Student: The target is an ABM domain-containing protein: MTYGCIVSMKTTPGSRDEVVAILLGAADGLPAAGCDAYVVGLADDDDVTIWVTEVWRSKEHHDASLELPEARAAMGKAMPLLTGEFTKQELAIAGGLGL

The starting binder is: SGLSKEQREALEQLQKLIPAMKRIFRTYQENGLKMDPEQERILRFAVVDPAGELGKEELQEIVEKVLEALAAGDEEAFEKAMEELEKMVEELAN

Modelled complex:
């Protein structure tokens, strides 16, 4: 079943652009891991919130991707820049333009 | 020191993660939050990977205590384990 999630995270002040670069820099390997969409957005009402919208072939592909070396390296680089404020909404994807 | 380049980088990473873990713990305690299992897994990888690069069993044990206390929201255990971690990281940096 096509799996989606919408994630928010907050960075320490002044760190948002660096975290965005880390996330986008790690995205090259995601298609081979079963990712169909990986969209990184900056909240327009503050300067610390990042939203990520993801679509995966399955939840299993998403969960396995967290163990990939490039994903672990990105998470390690980003973690010192995050506050720990995090949200996630999981979705069953019904379809979409560009998918 | 006798650390490889990779081990020095791992040590620097742990030094950055120490204040980050304290900040994350404070965020969870102040907001009455419980760590989502996926976030706990992500944090674990972020800390365990550099700790493993240094190759010291005592360090790995300390890191486990920190992560367990953080996930449990146990302030006394977290502060004690974090003090041990800070001491070992400081010793390795010298």
């Amino acid at each position: 079943m096509t799996y989606g999630c919408i994630v928010s995270m907050k960075t320490t002040p002044g760190s948002r652009d660096e975290v965005v670069a880390i996330l986008l820099g790690a995205a090259d390997g995601l298609p081979a891991a079963g990712c169909d969409a990986y969209v990184v957005g900056l909240a327009d009402d503050d300067d610390v919130t990042i939203w990520v919208t993801e679509v995966w072939r399955s939840k299993e592909h998403h969960d396995a991707s967290l163990e990939l070396p490039e994903a672990r390296a990105a998470m390690g680089k980003a973690m010192p820049l995050l506050t720990g404020e995090f949200t996630k909404q999981e979705l069953a994807i019904a379809g979409g333009l560009g998918l | 020191s006798g650390l490889s380049k990779e081990q020095r980088e791992a040590l620097e990473q742990l030094q950055k993660l120490i204040p980050a873990m304290k900040r994350i713990f404070r965020t969870y305690q102040e907001n009455g939050l419980k760590m989502d299992p996926e976030q706990e897994r992500i944090l674990r990888f972020a800390v365990v990977d550099p700790a493993g690069e240094l190759g010291k069993e005592e360090l790995q044990e300390i890191v486990e205590k920190v992560l367990e206390a953080l996930a449990a929201g146990d302030e006394e255990a977290f502060e004690k384990a974090m003090e041990e971690l800070e001491k070992m990281v400081e010793e390795l940096a010298n």

Tutor: All structures and binding effects here are computed predictions rather than measurements.

Student: Does L17V with A46W cost us anything in binding?

Tutor: Yes, a large loss is predicted, so the starting design stays. The binder's Leu17, in helix 1, rests against target Met79 and Pro80, and its Ala46, in helix 2, also meets Met79. The mutant cannot be placed reliably on the target. Tryptophan may crowd this spot, or valine may fall short of it.

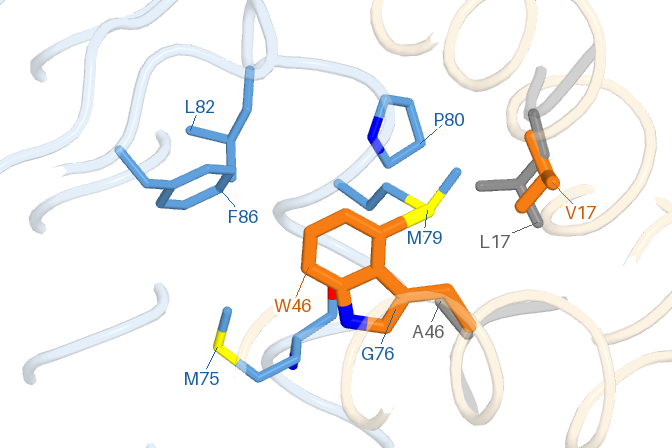
A46W and L17V near target Met79 and Pro80, with old side chains gray, new ones orange and target residues blue. Throughout, dashed lines are the polar contacts of just the one model drawn; the discussion ignores those that don't recur across predictions.

Student: Is R23Y with F45Y likely to make the binder stickier?

Tutor: No, it is predicted to be far less sticky. Binder Arg23 touches target Thr12 and Thr83 and hydrogen-bonds to the backbone of Pro80 and Leu82, whereas tyrosine keeps only the Thr83 contact. Binder Tyr45 adds a hydrogen bond to target Glu67, which plausibly cannot make up for those lost.

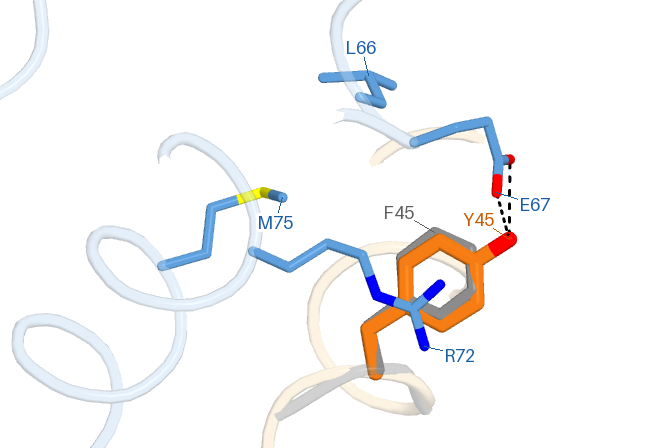
F45Y beside target Glu67 and Arg72.

Student: Does N31K leave binding intact?

Tutor: Yes, and it improves predicted binding. Asn31, in the binder's helix 1, has no steady partner. The longer, positive lysine lies against Glu85 in a target loop and forms a salt bridge, apparently outweighing the loss of binder Thr27's hydrogen bond to the target's Thr83 backbone. This becomes the best design so far.

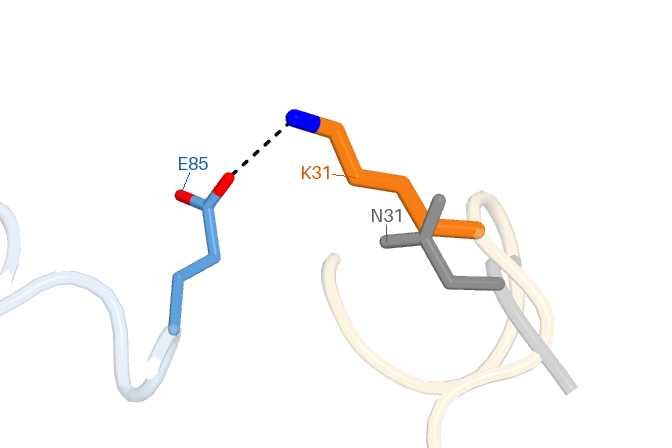
N31K beside target Glu85.

Student: What is the expected affinity change for Q13H with D36W?

Tutor: A decrease is expected, so neither is kept. Binder His13 preserves glutamine's hydrogen bond to the target's Gly76 backbone and adds contact with Pro80. In the binder's loop, Asp36 touches target Phe86, while tryptophan leans on Lys88 instead. Its bulk may suit the loop poorly, but either mutation could be responsible.

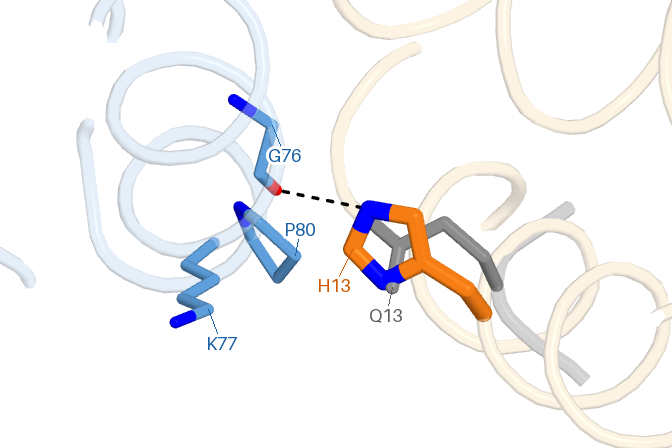
Q13H near target Gly76, Lys77 and Pro80.

Student: Do T27L and L43F cost us any binding?

Tutor: Yes, modelled binding drops. Binder Leu27 keeps contact with target Glu85 and adds Thr83, while binder Phe43 extends beyond target Met79 to Gly84 and Phe86. However, the binder's Lys31 and Arg41 stop nestling against target Glu85 and Leu66, respectively. The larger side chains may disturb their neighbours' fit.

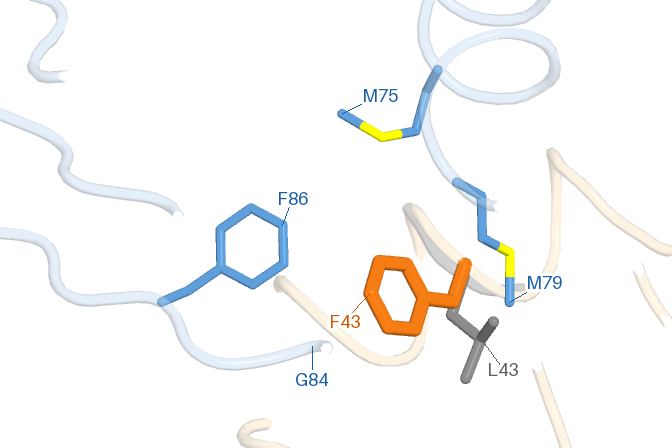
L43F among target Met75, Met79, Gly84 and Phe86.

Student: Is R41K likely to make the binder stickier?

Tutor: No, predicted binding is about the same, and binder Arg41 stays. Lysine keeps the salt bridge to target Glu67 but gives up the contact with Leu66 and the hydrogen bond to Asp63's backbone. Positive charge seems to be what matters here.

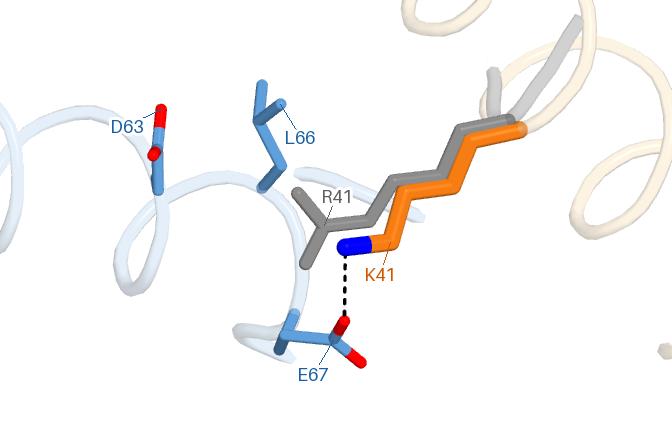
R41K near target Asp63, Leu66 and Glu67.

Student: Do I42N and F45N leave binding intact?

Tutor: Yes, and computed binding improves, making this the best design so far. Binder Phe45 merely lies against target Glu67 and Arg72. Asparagine, whose amide both donates and accepts hydrogen bonds, bonds to each. Binder Asn42 touches target Met75, as isoleucine does. The binder's Glu38 and Gln39 also gain hydrogen bonds, to target His62 and the Gly84 backbone respectively. A polar residue plausibly suits that charged pair, though the two mutations' effects cannot be separated.

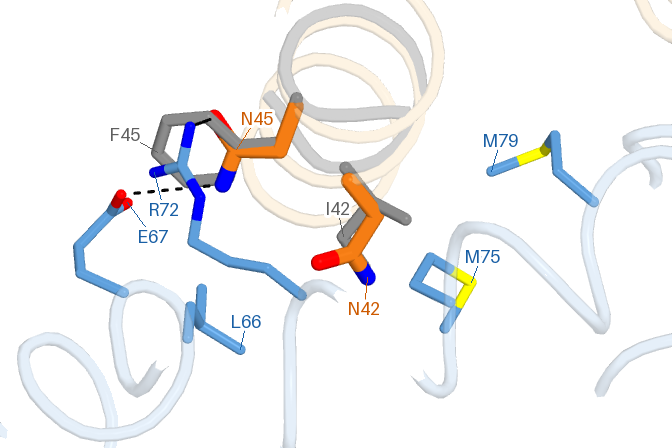
F45N and I42N near target Glu67, Arg72 and Met75.

Student: What affinity change is expected for A20S with K31R?

Tutor: A predicted decrease. Binder position 20 only grazes target Met79 and Pro80 either way. Binder Arg31 loses lysine's salt bridge and hardly meets target Glu85, while the binder's Thr27 and Tyr28 lose contact with the same target loop. Positive charge alone apparently is not enough.

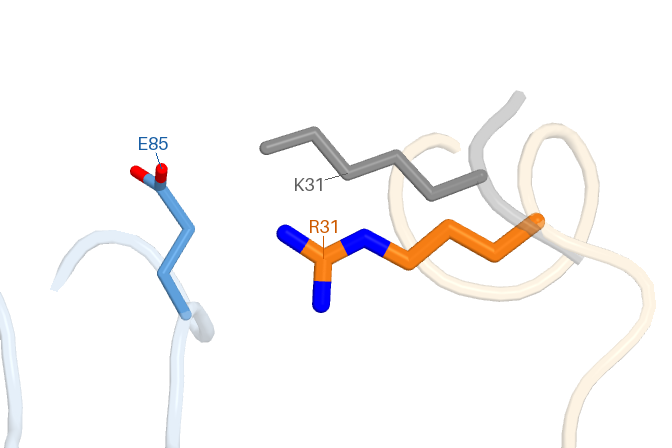
K31R beside target Glu85, with the old binder laid onto the new pose.

Student: Does D36V with E38Q cost us anything?

Tutor: No, predicted binding holds, though neither is carried forward. Binder Asp36 and Glu38 both form salt bridges with target Lys88. The neutral replacements still touch target Phe86, and glutamine hydrogen-bonds to Lys88 instead of His62. Removing binder Glu38's charge from beside target Glu54 may offset the lost bridges.

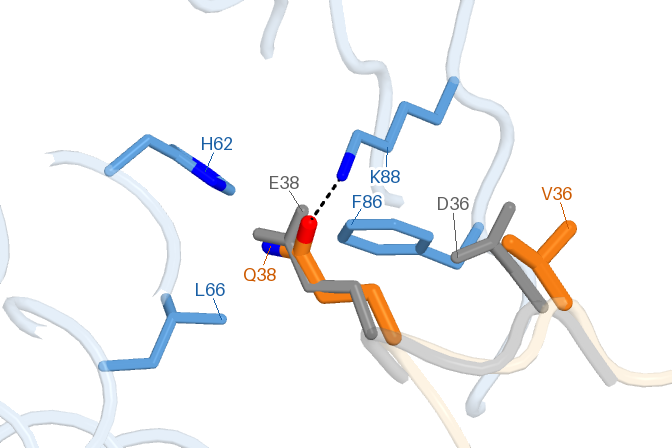
E38Q and D36V near target His62, Leu66, Phe86 and Lys88.

Student: Is I24Q likely to make the binder stickier?

Tutor: No, modelled binding is essentially unchanged, so binder Ile24 stays. Glutamine keeps the contact with target Gly84 and adds Thr83, but binder Gln39 loses its hydrogen bond to that glycine's backbone. Gain and loss may cancel.

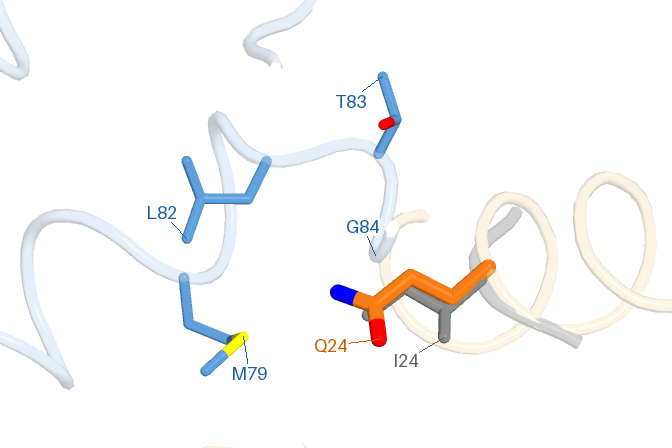
I24Q beside target Thr83 and Gly84.

Student: Do D36P and N45H leave binding intact?

Tutor: No, they severely impair predicted binding. Binder His45 keeps asparagine's hydrogen bonds to target Glu67 and Arg72, but binder Pro36 loses aspartate's contact with target Phe86 and its bridge to Lys88. The binder's Glu38 and Gln39 also lose their hydrogen bonds to target His62 and Gly84. Rigid proline may reshape the loop, though histidine could contribute.

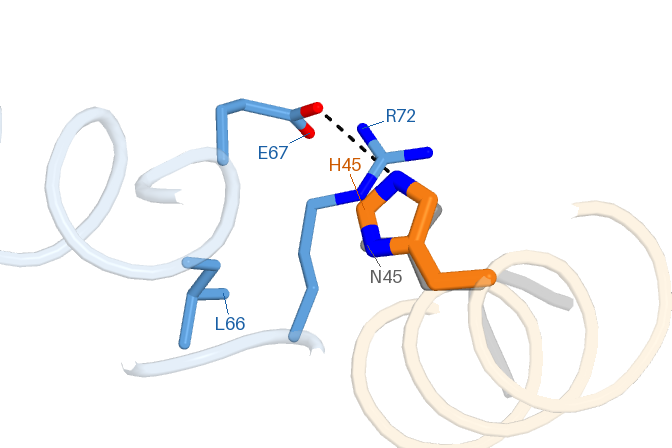
N45H near target Leu66, Glu67 and Arg72.

Student: What is the expected affinity change for E38N with N42M?

Tutor: A decrease is expected. Binder Glu38 reaches target His62, Leu66, Phe86 and Lys88, while the shorter, neutral asparagine retains only Leu66. Binder Met42 keeps target Met75 and adds Leu66, which probably cannot compensate for that lost reach.

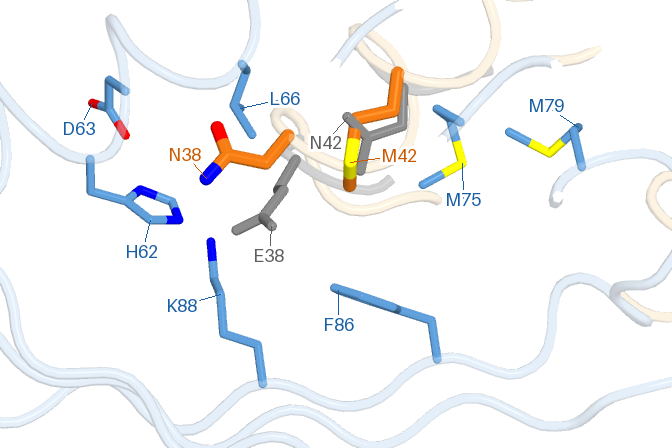
E38N and N42M among target His62, Leu66, Met75, Phe86 and Lys88.

Student: Does L11V with Q39F cost us any binding?

Tutor: No, it gains predicted binding and becomes the best design so far. Binder Gln39 touches target Phe86 and hydrogen-bonds to the Gly84 backbone. Phenylalanine trades that bond for a ring seated against Met79, Gly84 and Phe86, a largely nonpolar patch. Binder Leu33 also settles against target Glu85. Binder position 11 has no steady target contact either way, so Q39F is the likelier cause, although no mutant isolates it.

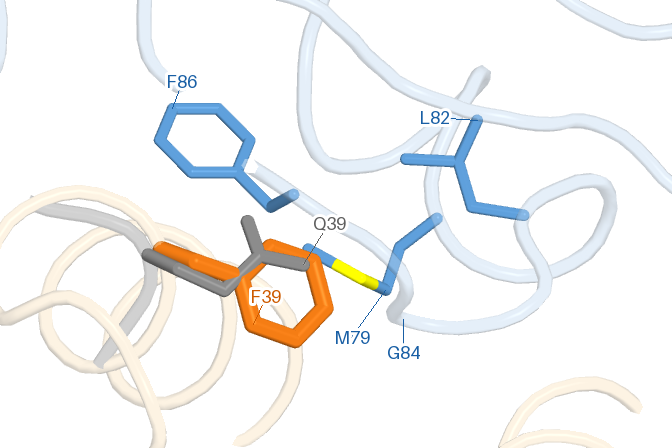
Q39F among target Met79, Leu82, Gly84 and Phe86.

Student: Is K31N with N42M likely to make the binder stickier?

Tutor: No, little change is predicted, and neither is kept. Binder Asn31 gives up the salt bridge to target Glu85. In possible compensation, binder Thr27 regains its bond to the target's Thr83 backbone, and binder Met42 reaches target Phe86 as well as Met75.

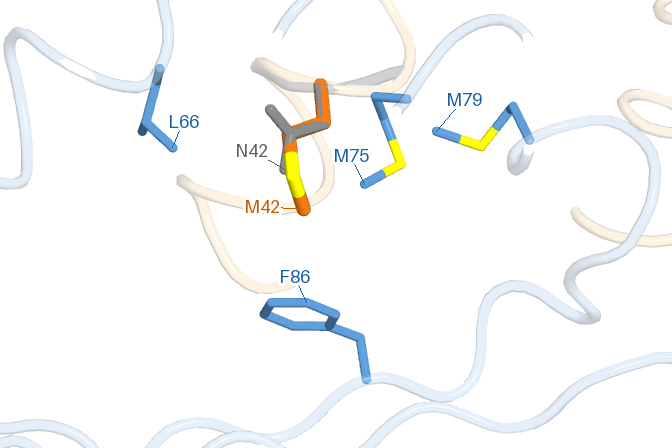
N42M near target Met75 and Phe86.

Student: Does D49S leave binding intact?

Tutor: Yes, computed binding is essentially untouched, and binder Asp49 stays. Aspartate forms a salt bridge with target Arg72, which serine only brushes. That bridge seems to add little, perhaps because water competes for the charges.

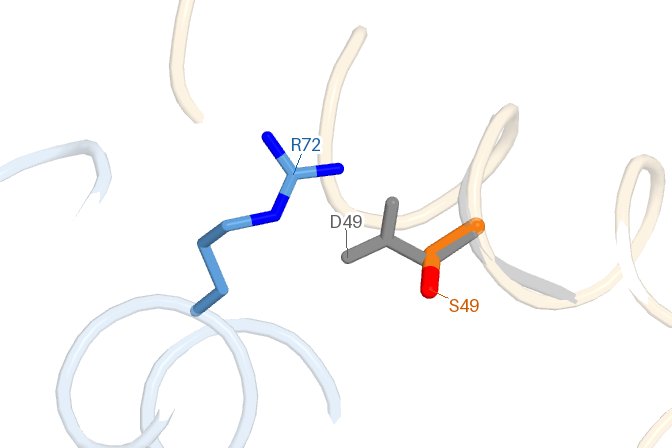
D49S beside target Arg72.

Student: What affinity change is expected for F39L with N42E?

Tutor: A predicted decrease, which the mutated residues' contacts don't explain. Binder Leu39 still meets target Met79, Gly84 and Phe86, and binder Glu42 still meets target Met75. Leucine may fill the patch less well, or a charge may sit poorly beside methionine. Binder Asp36 also loses its bridge to target Lys88.

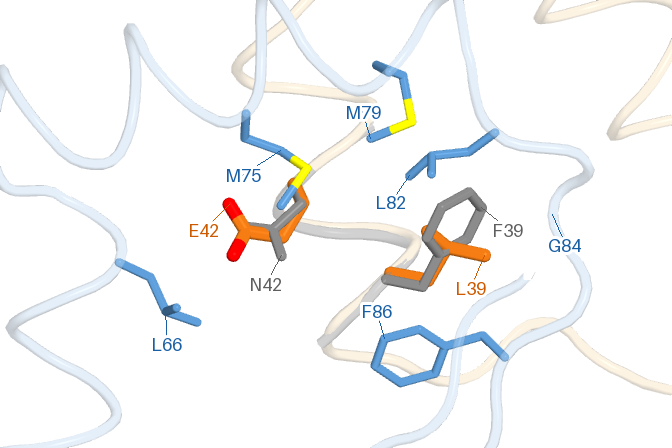
F39L and N42E near target Met75, Met79, Gly84 and Phe86.

Student: Does A46V cost us anything?

Tutor: No, modelled binding holds without improving, so binder Ala46 stays. Valine adds target Met75 and Gly76 to alanine's contact with Met79, while binder Asp36 loses its salt bridge to target Lys88. There seems to be room for a little more bulk.

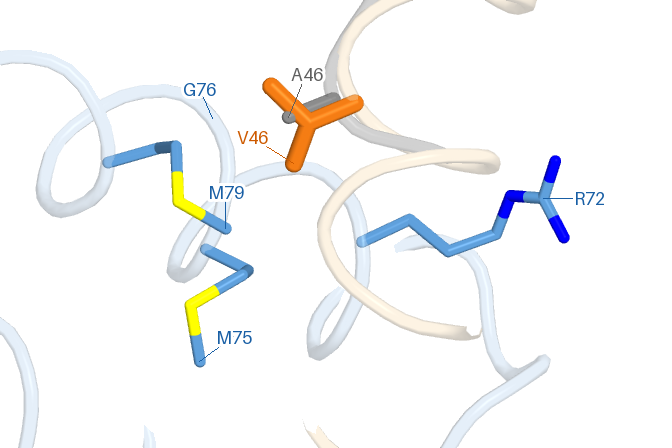
A46V near target Met75, Gly76 and Met79.

Student: Which design is best overall?

Tutor: The one carrying L11V, N31K, Q39F, I42N and F45N. It has a confidently modelled interface and is predicted to bind far better than the start.

Its sequence is: SGLSKEQREAVEQLQKLIPAMKRIFRTYQEKGLKMDPEFERNLRNAVVDPAGELGKEELQEIVEKVLEALAAGDEEAFEKAMEELEKMVEELAN

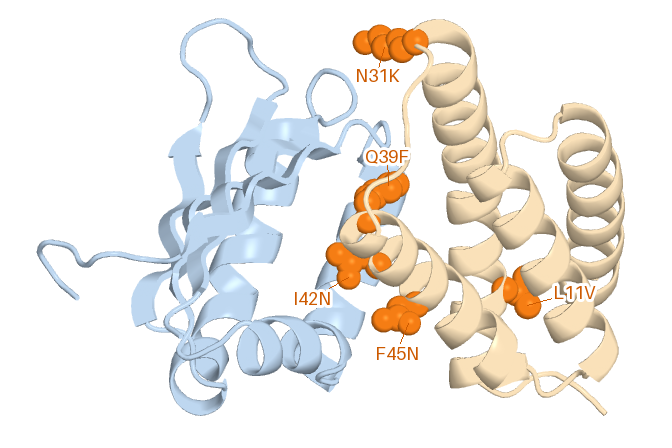
The whole final complex, with the target pale blue, the binder pale orange and side chains that differ from the start as orange spheres.

Student: So what does this target want from a binder?

Tutor: The predictions favor a nonpolar centre with polar partners around it. Binder Phe39 covers target Met79, Gly84 and Phe86, while the binder's Leu17, Leu43 and a small residue at 46 also meet that methionine. Around them, the favored binder residues are Arg23 for the backbone of target Pro80 and Leu82, Lys31 for target Glu85, and a positive residue at 41 for target Glu67. Glutamate or glutamine at 38 reaches target Lys88, and Asn45, favored alongside Asn42, bonds to target Glu67 and Arg72. Binder positions 24 and 49 look more tolerant.

The warnings come from paired mutations, so they are less certain. The predictions favor avoiding tryptophan at 46, proline or tryptophan at 36, tyrosine at 23, arginine at 31, extra bulk at 27 and 43, a shorter side chain at 38, and leucine at 39 combined with a negative charge at 42.